# Substitutions in a minibinder against a bacterial DUF1330 domain-containing protein

Target, a bacterial DUF1330 domain-containing protein: MLFLYIENVNNLNMKKGYWNGQVFEIKNEEKWNNYLSKYTEIAKKHLENNTGNFVPIFAGQPMGKIQGANLMFAALVEFNSLQEALDCFKGEEYQSAFAELGENPEEAVIRNLSIFEGG

Starting binder: MKLTKEEWREAQKALIKVKKAILKTGSEAIRQAPNEEERERLKKIYADAFVAAVDLEEELKKRVQ

All structures and binding effects here are model predictions, so experiments might show something different.

## Q12N/E58R

Binder Q12, in helix 1, lies against target N33 and hydrogen-bonds to its backbone, as well as to N34 and S37. Binder E58, in helix 2, rests against the like-charged target E41.

The variant is far inferior to the starting design by the score, so the start remains the reference. No reliable binding pose emerges. Asparagine may be too short to keep glutamine's hydrogen bonds, though neither substitution is tested alone.

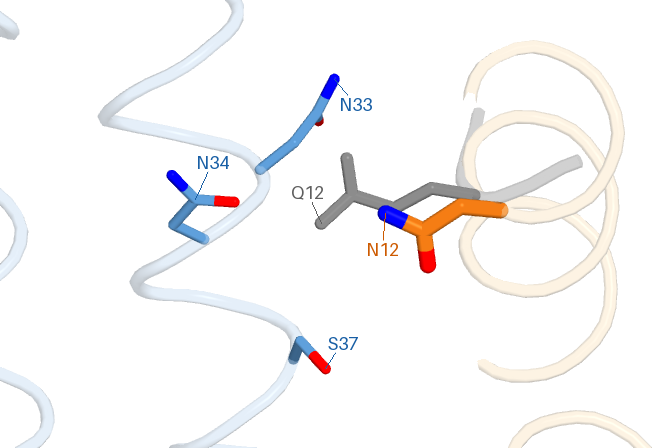
Q12N beside target N33, N34 and S37, with the old side chain gray, the new one orange and target residues blue. Each close-up shows one of several predicted models, with close polar atoms joined by dashes; the text follows the consensus of the predictions, so the two can differ.

## K13R/V51T

Binder K13 only grazes target E29 and N33, while binder V51 sits against target K44 and E48.

By the score, this pair is far inferior to the reference, and the binder cannot be placed with confidence. Threonine swaps a methyl for a hydroxyl, which may suit the hydrocarbon stems of those two target side chains poorly.

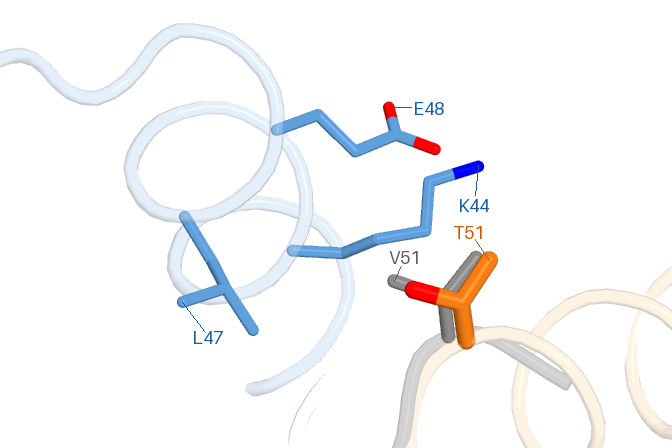
V51T overlaid on the reference pose, with target K44, L47 and E48.

## K13Y/I16T

Binder K13 brushes target E29 and N33, and binder I16 nestles against target N33 and L36.

The result is far inferior by the score, with no dependable pose. A plausible cause is that the smaller, polar threonine gives up hydrophobic contact with target L36, although the bulky tyrosine could also contribute.

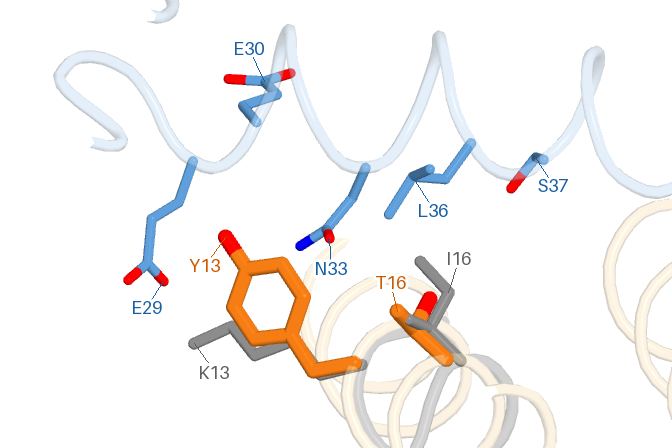
K13Y/I16T with target E29, E30, N33, L36 and S37.

## K24E/V51I

Binder K24 has only marginal contact with target A59. Binder V51 leans on target K44 and E48.

This variant is superior by the score and becomes the reference. Binder I51 keeps both of valine's partners and also reaches target L47, while E24 remains marginal. The extra nonpolar contact is a likely explanation, but the charge reversal may share the credit.

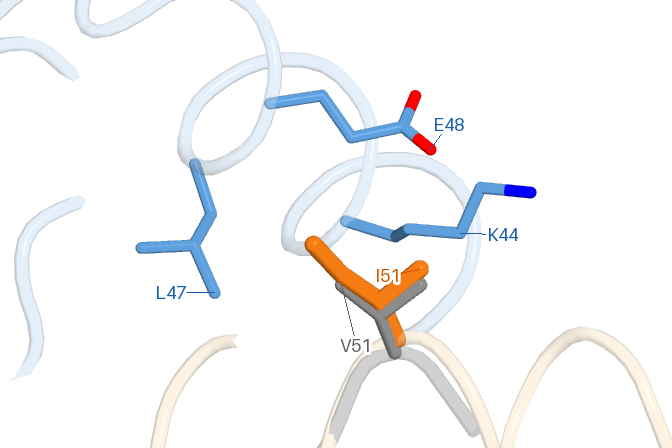
V51I with target K44, L47 and E48.

## I51T/D55E

Binder I51 contacts target K44, L47 and E48. Binder D55 forms a salt bridge with target K44 and lies near the like-charged E48.

The pair proves far inferior by the score, and its placement on the target is uncertain. Since D55E keeps the charge, suspicion again falls on a polar threonine at position 51, though the longer acid might also fit badly.

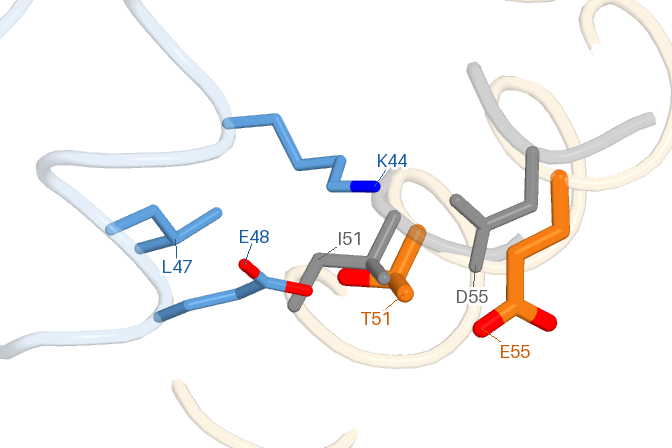
I51T/D55E overlaid on the reference pose, with target K44, L47 and E48.

## K20E/E58Y

Binder K20 skims target Q61, and binder E58 sits against the acidic target E41.

By the score the variant is about level with the reference, which stays in place. Binder E20 just reaches target L36, binder Y58 hardly meets E41, and binder K13 gains a salt bridge to target E29. Relief of charge repulsion at position 58 may be offset by lost packing.

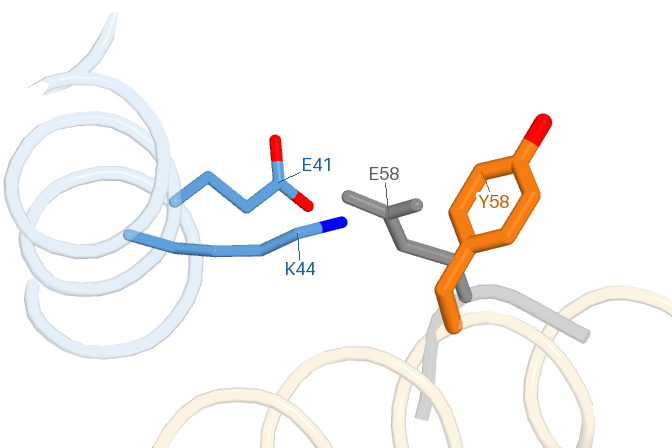
E58Y with target E41 and K44.

## K13R/K20M/A47K/E58R

Binder K13 lightly touches target E29 and N33, as binder K20 does Q61. Binder A47 rests on target L47, and binder E58 still faces E41.

Together these substitutions are superior by the score, and all four carry forward. Binder R13 forms a salt bridge with target E29, and R58 forms one with target E41 despite the nearby positive K44. Binder K47 keeps the L47 contact, and M20 grazes target T40. Elsewhere, binder E24 settles against target A59, and binder R31 hydrogen-bonds to the backbone of target I57. Pairing arginines with two target acids probably helps, particularly where attraction replaces repulsion, but no substitution is isolated.

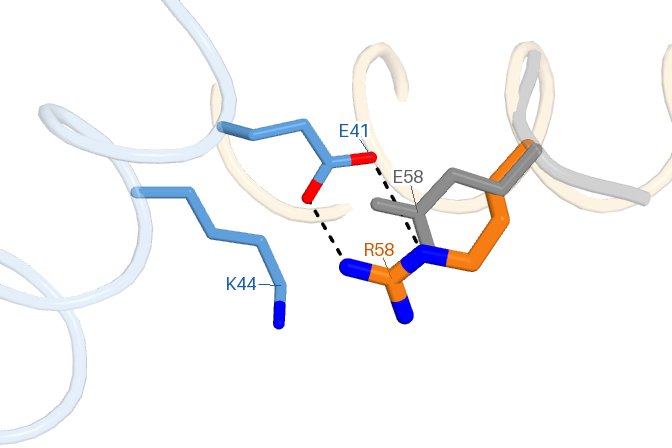
E58R with target E41 and K44.

## R9Q/E24F/F50M/E57R

Binder R9 forms a salt bridge with target E30. Binder E24 lies on target A59 and G60 and hydrogen-bonds to the Q61 backbone. Binder F50 covers target T40, A43, K44 and L47, and binder E57 hydrogen-bonds to target S37.

The combination is far inferior by the score and yields no trustworthy pose. Removing a broad aromatic contact along with several polar links may simply cost too much of the interface.

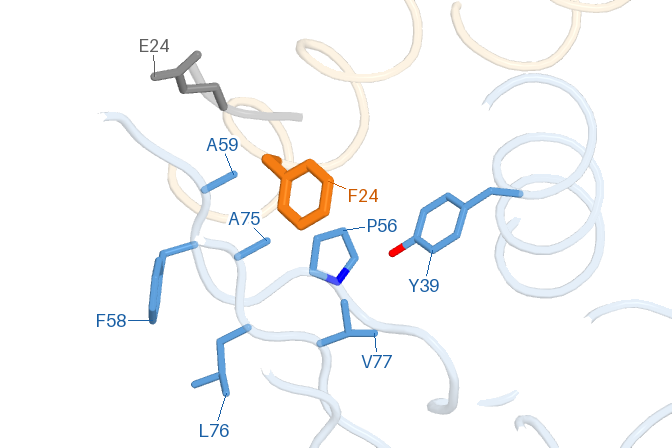
E24F with nearby target residues, including Y39, P56, F58 and A59.

## I51T/V54E

Binder I51 now rests on target K44 and E48, and binder V54 fits against target T40, E41 and K44.

By the score, the variant is far inferior. Binder T51 hydrogen-bonds to target K44, and E54 forms a salt bridge with the same lysine but sits near the acidic target E41. The pose shifts: binder R9 and M20 gain packing, but R9 loses its bridge to target E30 and binder K19 leaves target T40. New polar bonds apparently cannot replace the nonpolar fit around target K44.

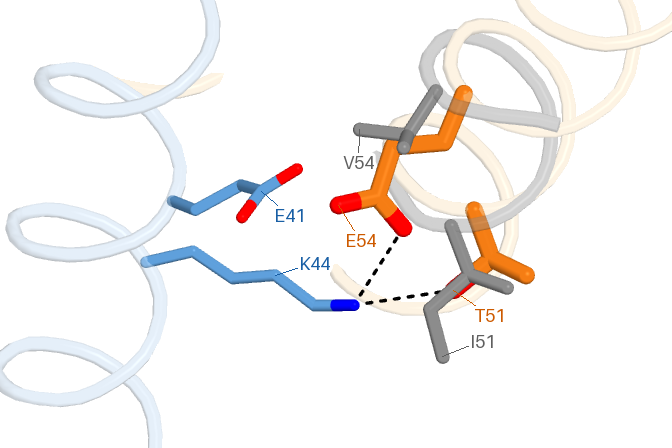
I51T/V54E with target E41 and K44, the reference binder overlaid on the new pose.

## R9M/S27A

Binder R9 lies along target E30 and forms a salt bridge with it. Binder S27 has only glancing contact with target strand residues P56, I57 and F58.

Superior by the score, this variant takes over as the reference. Binder M9 still lies against target E30 without the bridge, A27 remains peripheral, and binder L23 loses its packing with target P56. The contacts do not explain the gain. Alanine's preference for helices may stabilize helix 1.

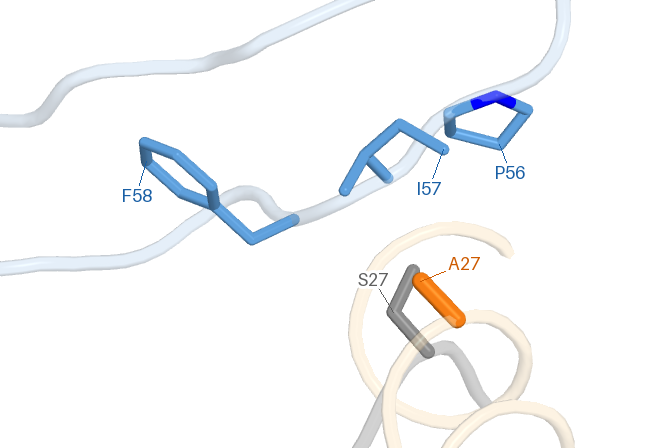
S27A with target P56, I57 and F58.

## K47E/V54P

Binder K47 leans on target L47, and binder V54 contacts target T40, E41 and K44.

This pair is far inferior by the score, and no convincing pose is found. Proline lacks a backbone amide hydrogen and probably distorts helix 2 where it meets the target. An effect of the charge reversal cannot be excluded.

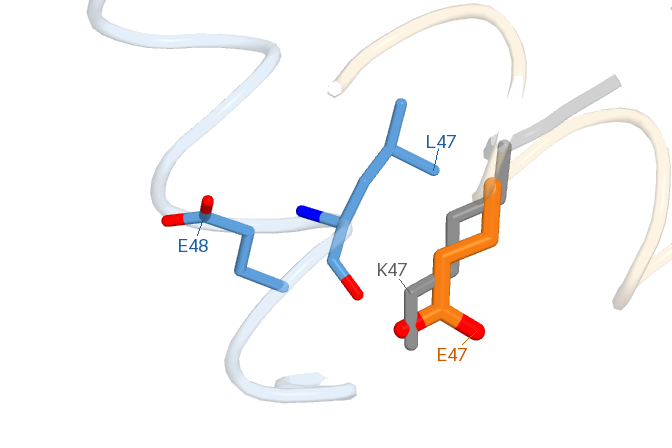
K47E overlaid on the reference pose, with target L47 and E48.

## Q12R/R58M

Binder Q12 hydrogen-bonds to target N34, S37 and the N33 backbone. Binder R58 pairs with target E41, close to K44.

The variant comes out inferior by the score. Binder R12 lies against target N33 and N34 but keeps only the hydrogen bond to N34. Binder M58 touches target E41 with no charge to pair with it. Either loss of polar bonding could account for the decline.

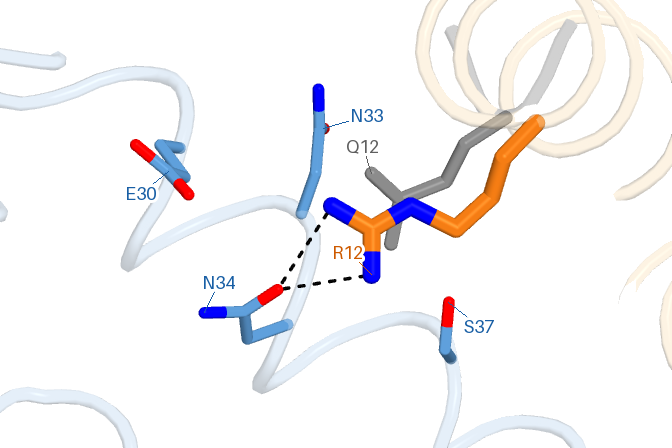
Q12R with target E30, N33, N34 and S37.

## F50Y/E57K

Binder F50 sits among target T40, A43, K44 and L47, while binder E57 hydrogen-bonds to target S37.

By the score, the outcome is far inferior, and the pose is unresolved. Tyrosine's hydroxyl may lack room or a partner in this patch. Lysine, for its part, cannot accept a hydrogen bond as glutamate does, so either substitution could be responsible.

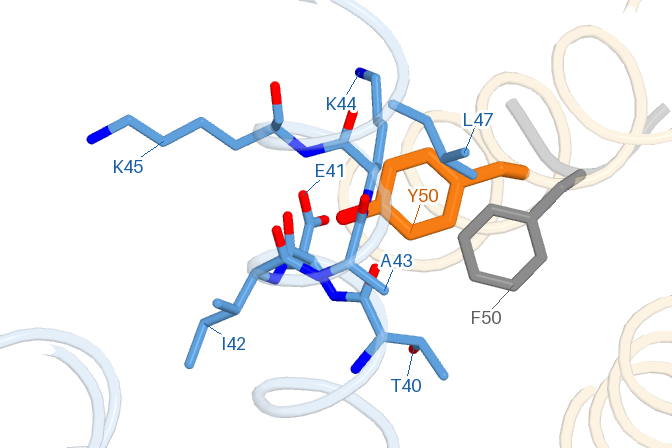
F50Y overlaid on the reference pose, with target residues including T40, A43, K44 and L47.

## R13P/L23V/E24F/F50H

Binder R13 pairs with target E29, and binder L23 grazes target P56. Binder E24 lies on target A59 and G60, and binder F50 covers target T40, A43, K44 and L47.

The set is far inferior to the reference by the score. Binder V23 gains packing with target P56, and F24 adds target F73, but P13 loses the salt bridge. Binder H50 hydrogen-bonds to the target T40 backbone and gives up A43. A proline within helix 1 and a more polar ring at position 50 probably outweigh the added contacts.

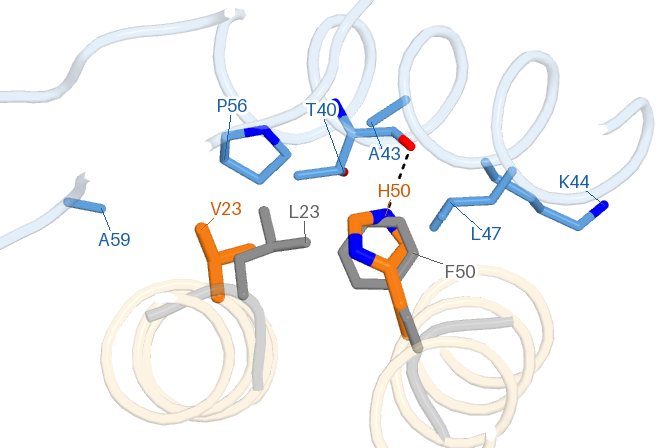
L23V/F50H with target T40, A43, K44, L47, P56 and A59.

## K19R/A27P

Binder K19 lies against target T40 and hydrogen-bonds to it. Binder A27 just brushes target P56, I57 and F58.

This variant is far inferior by the score. Binder R19 keeps lysine's contacts, P27 presses on target P56 and I57, and binder M20, L23 and E24 gain packing with target F73 or P56. However, binder Q12 loses its bond to target S37. Proline may bend helix 1, at a cost that the extra packing does not repay.

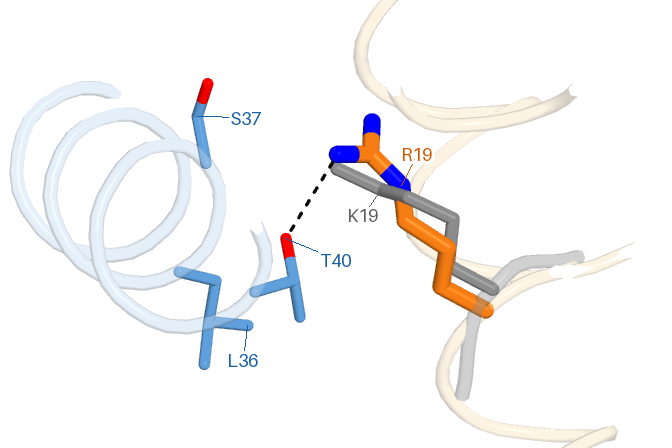
K19R with target L36, S37 and T40.

## Q12D/K19S/A27G/E57Q

Binder Q12 hydrogen-bonds to target N33, N34 and S37, binder K19 to target T40, and binder E57 to target S37. Binder A27 skims the target strand around I57.

By the score, these substitutions are far inferior. Binder D12 makes no lasting contact, S19 and G27 scarcely reach the target, and Q57 bonds to target T40 instead. Binder I16 and M20 gain packing, but M9 leaves target E30 and R13 loses its bridge to target E29. The shorter side chains likely loosen the early part of helix 1 from the target, and glycine may destabilize that helix.

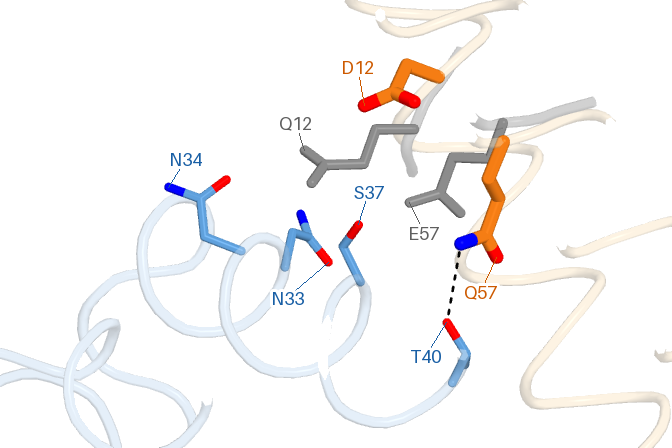
Q12D/E57Q with target N33, N34, S37 and T40.

## M9K/Q12R/E24D/N35S

Binder M9 rests on target E30, binder Q12 bonds to target N33, N34 and S37, and binder E24 lies on target A59 and G60. Binder N35, in the loop, has no persistent target contact.

The variant is inferior by the score. Binder K9 still touches target E30, D24 keeps only target A59, and S35 stays clear. Binder R12 gains a salt bridge to target E30 but again lacks the bonds to S37 and the N33 backbone. That recurring loss suggests glutamine fits here better, although Q12R is never tested alone.

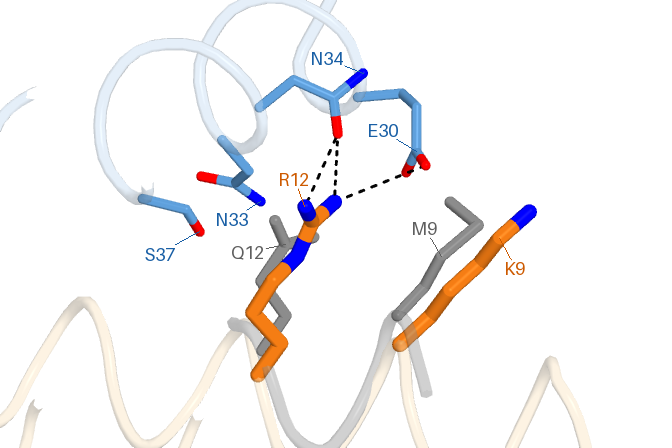
M9K/Q12R with target E30, N33, N34 and S37.

## R9M/K13R/K20M/K24E/S27A/A47K/V51I/E58R

The best design is the reference established by R9M/S27A. It carries these eight substitutions, is far superior to the start by the score, and has a confidently predicted interface.

Final binder: MKLTKEEWMEAQRALIKVKMAILETGAEAIRQAPNEEERERLKKIYKDAFIAAVDLERELKKRVQ

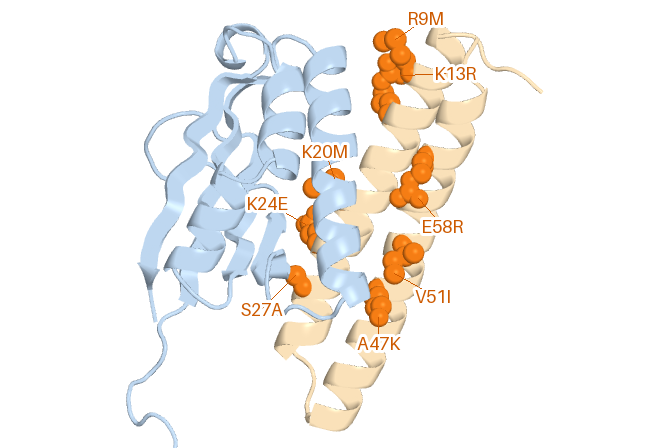
The final complex, with the target pale blue, the binder pale orange and side chains that differ from the start as orange spheres.

## What the target wants from a binder

The predictions favor a nonpolar face on binder helix 2 against the target helix from T40 to E48: phenylalanine at position 50, isoleucine at 51 and valine at 54. Binder I16 adds similar packing at target L36. Around this core they favor complementary charges, with binder R13, D55 and R58 meeting target E29, K44 and E41, respectively. Methionine suffices at binder position 9, opposite target E30.

The favored hydrogen bonds run from binder Q12 to target N33, N34 and S37, from binder K19 to target T40, and from binder E57 to target S37. Binder E24 and R31 extend the interface onto the target strand.

Because substitutions always come in groups, individual effects remain inferences. Still, the predictions argue against proline in either binder helix, threonine at 16 or 51, an acid at 54, and replacing Q12, K19, F50 or E57. Added contacts elsewhere do not appear to make up for disturbing these positions.